A glutamate on a helix, right at the edge of a largely hydrophobic patch, is the most distinctive residue of this site. The target is a putative quinol monooxygenase from Alphaproteobacteria, possibly just one domain of it, and the binder is a 76-residue minibinder.

Target sequence: MTQRDQLTAAEIRLIAIVQAKPGHEEAVADILKGAVELSRNEEGCLEYSLHRDREAAGRFVFIECWANADALAAHEQTAHFLHLGELLPQHIDGAVDILKLQSLY

Starting binder: NLLLSAYYRALQRRIRKMPKYAQKVMQKVVKKVIKDVEKEAKKSGKKLSKKALEKEVQKRLNDFVNFLEHYFGLDQ

A model of the two together, with the target as the first chain:
């Protein structure tokens, strides 16, 4: 295993799924959008994209990739991450679903 | 202040199960939530009691800790 392969294997891939309460869809969209450019500018951010479910207008999805665990930990300390954690609970049903992924290919 | 001592200790017990960096962040969040609740009460023109403001702070802090517990997989 080369050093390059070890660095690639350190990448952290995750999906975050957010379900807005009925009538809160645009508030959630606005809150989530506020984090996108700031997160993309972080050192070690390889992917940070926000999506809205075409079939369920209140469902939003982040697709994320971080270079390593340290990059993700730094992201989790940012003002824009904490802002999400402060504001989202007022507008969402349940918790944010986090799927931490292992690539098979 | 707006946060009862016993309530704050209960939050700290939950936070201690998280990564160390999340514990440092929680102090910033407590200050920010208190500030935001006070600012929103002023802006609304409603005169909320100190007790009502404390309840709102406690609710938001509980919600934030729930968010982090789920995010870190600690509520399984």
């Amino acid at each position: 295993m080369t050093q390059r392969d070890q660095l690639t294997a350190a990448e952290i891939r995750l999906i975050a799924i957010v379900q807005a309460k009925p009538g809160h869809e645009e508030a959630v969209a606005d809150i989530l959008k506020g984090a996108v450019e700031l997160s993309r500018n972080e050192e070690g951010c390889l992917e940070y994209s926000l999506h809205r479910d075409r079939e369920a207008a209140g469902r939003f999805v982040f697709i994320e990739c971080w270079a390593n665990a340290d990059a993700l930990a730094a992201h989790e300390q940012t003002a824009h991450f904490l802002h999400l954690g402060e504001l989202l609970p007022q507008h969402i049903d349940g918790a944010v679903d986090i799927l931490k992924l292992q690539s098979l290919y | 202040n707006l946060l009862l001592s016993a309530y704050y200790r209960a939050l700290q017990r939950r936070i201690r199960k998280m990564p160390k960096y999340a514990q440092k962040v929680m102090q910033k969040v407590v200050k920010k939530v208190i500030k935001d609740v006070e600012k929103e009460a002023k802006k609304s023109g409603k005169k909320l009691s100190k007790k009502a403001l404390e309840k709102e702070v406690q609710k938001r802090l509980n919600d934030f800790v729930n968010f982090l517990e789920h995010y870190f997989g600690l509520d399984q």

That glutamate is E76. The binder's helix 2 runs past it toward the target's L82 and E86, while helix 3 covers the target's F81, G85 and V96. All structures and effects here are computed, with nothing measured. Each variant is compared with the template, meaning the best design so far.

## Variant 1: Y71R

Y71R is expected to improve binding. The binder's tyrosine hydrogen-bonds to the target's E76 and rests against F81 and I98. Arginine keeps that packing and forms a salt bridge with E76, which probably outweighs the binder's F72 losing touch with the same glutamate. R71 joins the template.

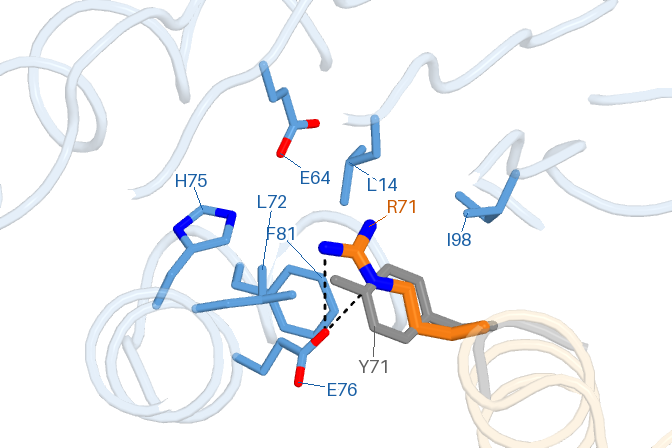
Y71R near the target's E76, F81 and I98, with the old side chain gray, the new one orange and target residues blue. Only one of the repeated predictions is pictured each time, with dashes for its possible hydrogen bonds; some don't hold up in repeat predictions, and the text doesn't count them.

## Variant 2: K32F+L68M

Here is the call for K32F+L68M: predicted binding is sharply down. The complex has no reliable placement. Phenylalanine cannot replace K32's salt bridge to the target's E86, while L68 only grazes the target's F81. The lost charge is a suspect, but the changes come together.

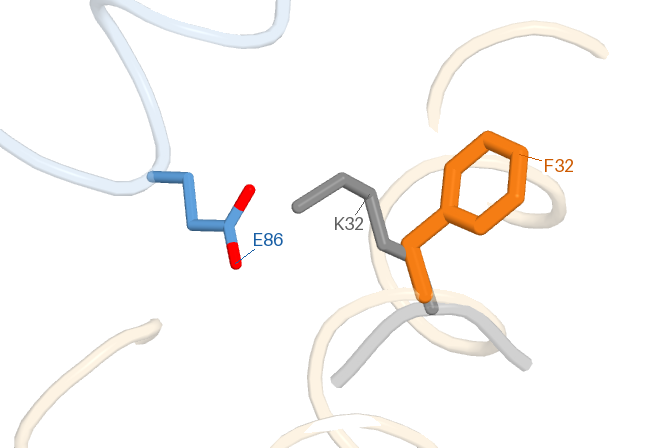
K32F overlaid on the template's pose, beside the target's E86.

## Variant 3: D63N

D63N seems to diminish predicted affinity greatly. The aspartate lies against the target's P89, and with asparagine the binder has no convincing pose. That contact does not explain such a large response to swapping an acid for its amide.

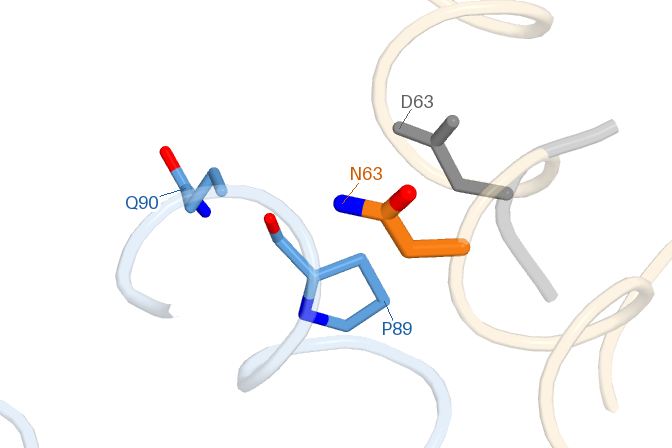
D63N overlaid on the template's pose, near the target's P89 and Q90.

## Variant 4: V25Y+D63M

V25Y+D63M is expected to weaken binding severely. In the template, V25 fits against the target's Q77 and L82, and D63 against P89. Tyrosine may be too bulky at 25, but with no dependable structure and a second change, that is a guess.

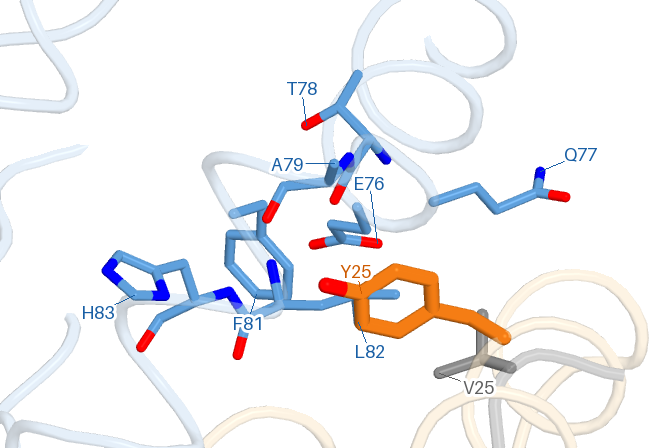
V25Y overlaid on the template's pose, among the target's Q77, F81 and L82.

## Variant 5: Y21H+F67N

The computed call for Y21H+F67N: binding is far down. Y21 hydrogen-bonds to the target's E76 and leans on A73 and Q77, while F67 covers the target's F81, G85 and V96. The variant docks uncertainly, perhaps because smaller, more polar side chains leave these surfaces poorly covered.

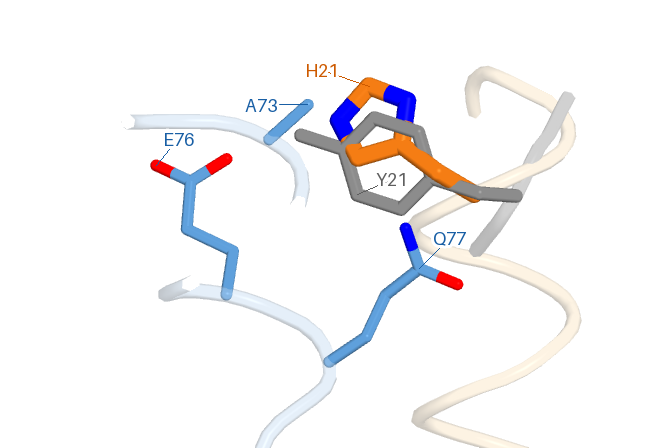
Y21H overlaid on the template's pose, by the target's A73, E76 and Q77.

## Variant 6: Y21R

Y21R seems to cut modelled affinity heavily. Arginine could in principle pair with the target's E76, yet no trustworthy complex emerges. This template may depend on the tyrosine's ring packing and hydrogen bond.

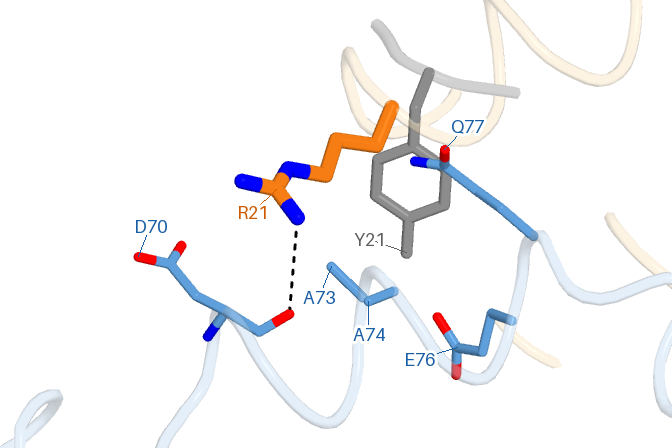
Y21R with the target's A73, E76 and Q77.

## Variant 7: Y21N+H70L

Y21N+H70L is expected to weaken binding greatly, and the binder's position becomes unclear. Asparagine has less reach than Y21 toward the target's E76. Leucine's side chain cannot hydrogen-bond, whereas H70 bonds to the backbone of the target's V96. Either change could be responsible.

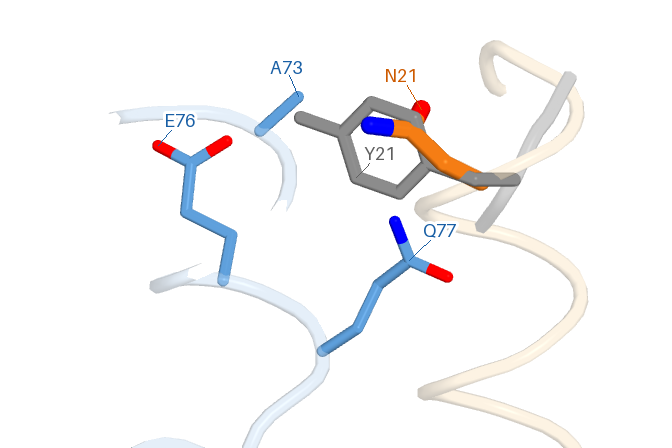
Y21N overlaid on the template's pose, facing the target's A73, E76 and Q77.

## Variant 8: A22M+H70N

For A22M+H70N, the call is that predicted binding is far up. A22 has no lasting contact, but the longer methionine reaches the target's E76, and the binder's F72 regains its contact there. N70, like histidine, touches the target's A95 and hydrogen-bonds to the V96 backbone. The added packing is a plausible cause, though this pair alone cannot show it. Both changes enter the template.

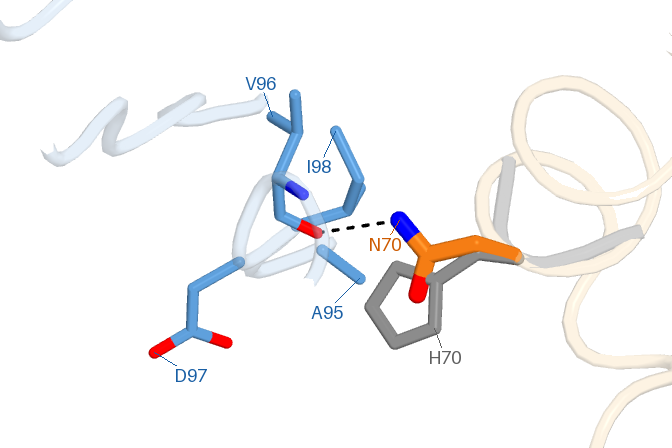
H70N beside the target's A95, V96 and D97.

## Variant 9: V25P+D63N

V25P+D63N seems to enhance predicted affinity. Proline keeps valine's contact with the target's Q77 but gives up L82, and the binder's V29 now lies against both L82 and E86. Proline may shift helix 2 a little. N63 still touches the target's P89, so its poor showing in variant 3 apparently depends on context. Both changes are kept, with the credit unresolved.

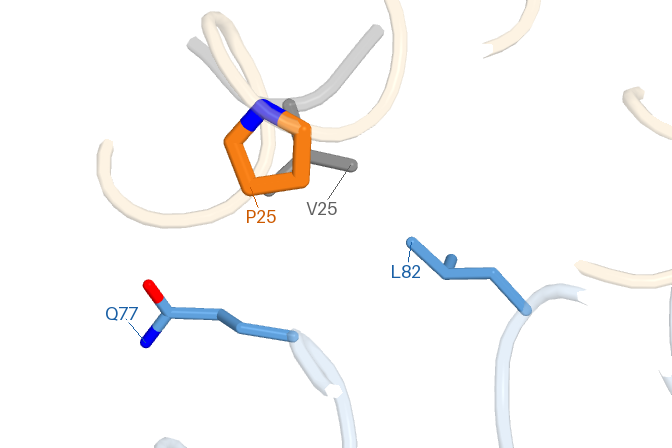
V25P next to the target's Q77 and L82.

## Variant 10: Y21R+V29H

Y21R+V29H is expected to leave binding about as is. R21 retains tyrosine's packing and trades the hydrogen bond to the target's E76 for a salt bridge. H29 stays on the target's L82 and hydrogen-bonds to E86, whose salt bridge passes from the binder's K32 to R60. The binder's L68 gains contact with L82, while F64 and F67 lose some packing.

Gains and losses may cancel, and arginine at 21 is evidently tolerable in this setting. The template stays.

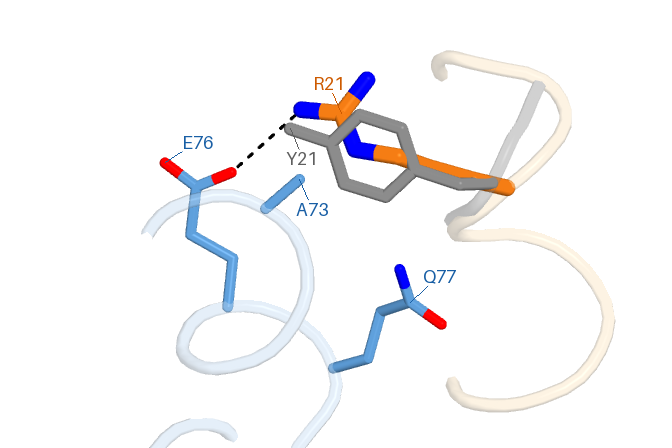
Y21R alongside the target's A73, E76 and Q77.

## Variant 11: L68M

Here is the call for L68M: computed binding is flat. Leucine touches the target's F81, and methionine adds L82, while the binder's F67 shifts its contact from F81 to P89. This looks like reshuffled packing, and L68 stays. The result also points toward K32F as the trouble in variant 2, although the template differs.

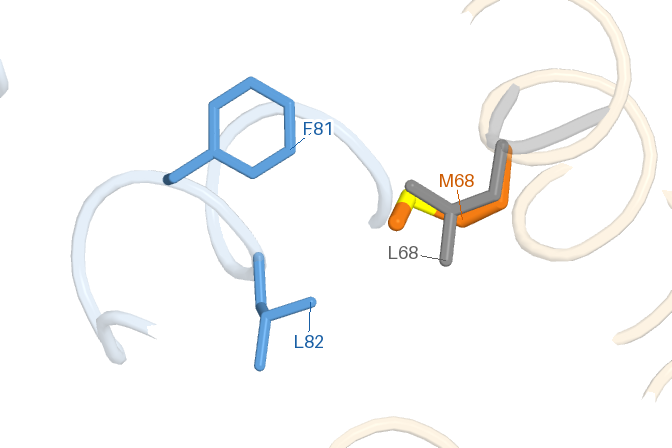
L68M against the target's F81 and L82.

## Variant 12: F64P+N70S

F64P+N70S seems to diminish modelled affinity drastically, leaving no credible pose. F64 spreads over the target's L82, G85 and E86; proline removes that ring and could distort helix 3. Serine may also be too short to keep N70's bond to the target's V96 backbone. The two effects cannot be separated.

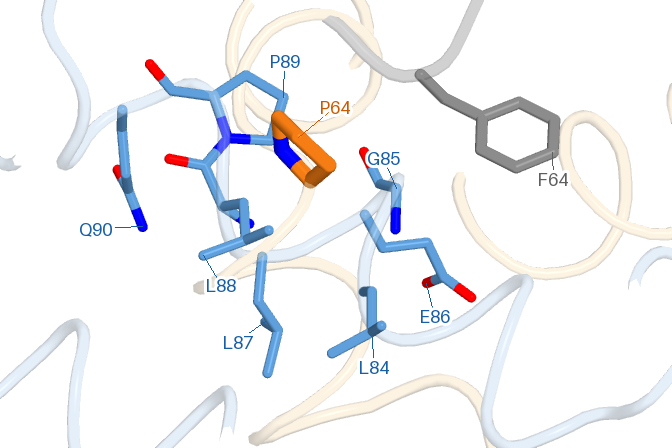
F64P overlaid on the template's pose, near the target's G85, E86 and P89.

## Variant 13: M22K

M22K is expected to weaken binding a great deal. Methionine rests on the target's E76, and lysine gives no settled complex despite its complementary charge. Possibly this spot suits nonpolar packing, with the binder's R71 already supplying the glutamate's partner.

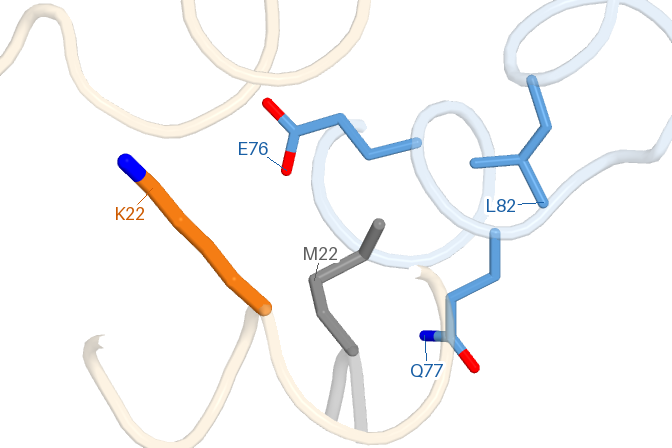
M22K overlaid on the template's pose, near the target's E76, Q77 and L82.

## Variant 14: N70H

The predicted call for N70H: binding is level. Both side chains touch the target's A95 and hydrogen-bond to the V96 backbone. Since undoing H70N costs next to nothing, A22M probably drives the gain in variant 8. The template keeps N70.

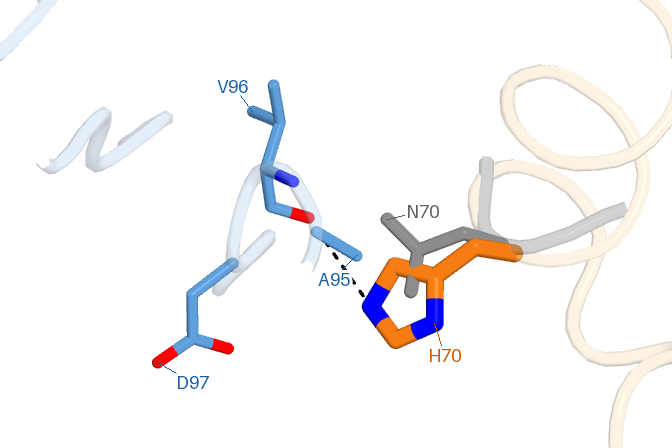
N70H by the target's A95, V96 and D97.

## Variant 15: E38K

E38K seems to leave predicted affinity intact. Neither side chain at this helix 2 position holds a contact with the target, which probably explains why reversing the charge matters so little. E38 stays.

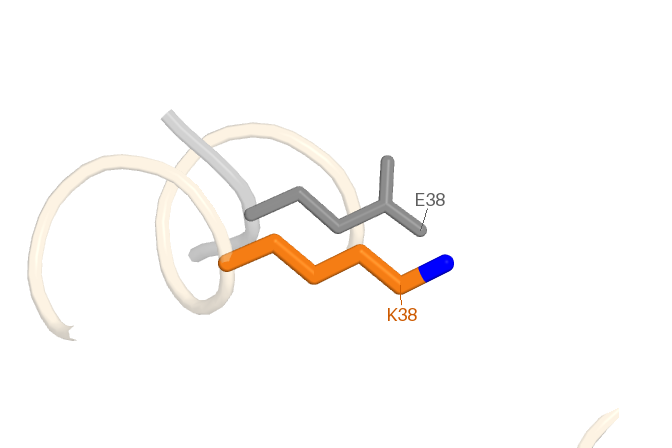
E38K, with no target residue close enough to draw.

## Variant 16: Y21K+L48V

Y21K+L48V is expected to weaken binding sharply, and no firm placement is found. Lysine removes the ring that lies on the target's A73 and Q77, along with the hydroxyl facing E76. L48 is in a loop with no regular target contact, so Y21K is the likelier cause, though an effect of L48V on the fold remains possible.

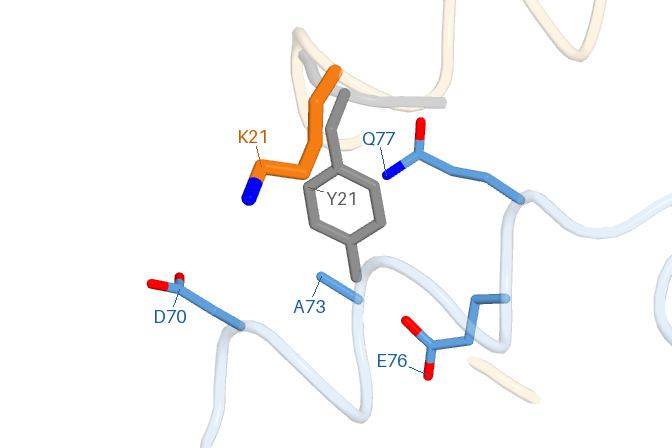
Y21K overlaid on the template's pose, near the target's A73, E76 and Q77.

## What the predictions favor

The best design is variant 9, carrying A22M+V25P+D63N+H70N+Y71R. It has a confidently modelled interface and is predicted to bind far better than the starting design.

Final binder: NLLLSAYYRALQRRIRKMPKYMQKPMQKVVKKVIKDVEKEAKKSGKKLSKKALEKEVQKRLNNFVNFLENRFGLDQ

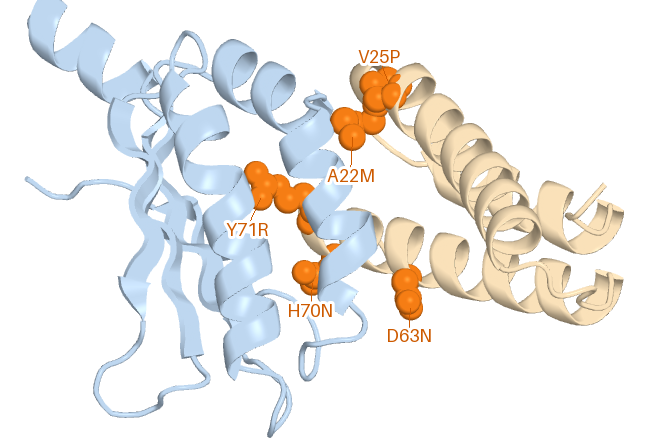
The final complex, with the target pale blue, the binder pale orange and side chains that differ from the start as orange spheres.

Around the target's E76, the predictions favor arginine at binder position 71 for a salt bridge, methionine at 22 for packing and tyrosine at 21 for a hydrogen bond. Over the target's F81, L82 and G85, they favor keeping the binder's F64 and F67, with leucine or methionine at 68. The target's E86 appears to want a positive partner, here K32, and its V96 backbone a hydrogen-bonding side chain at 70, either asparagine or histidine. Compact valine or proline suits position 25.

Avoid lysine at 22, and be wary of replacing Y21, whose only tolerated substitute is arginine in one setting. Bulk at 25 and removal of K32, F64 or F67 also look risky, although that evidence comes from paired changes. Recheck any change at 21 or 63 in each new template, since the same substitution can fare very differently.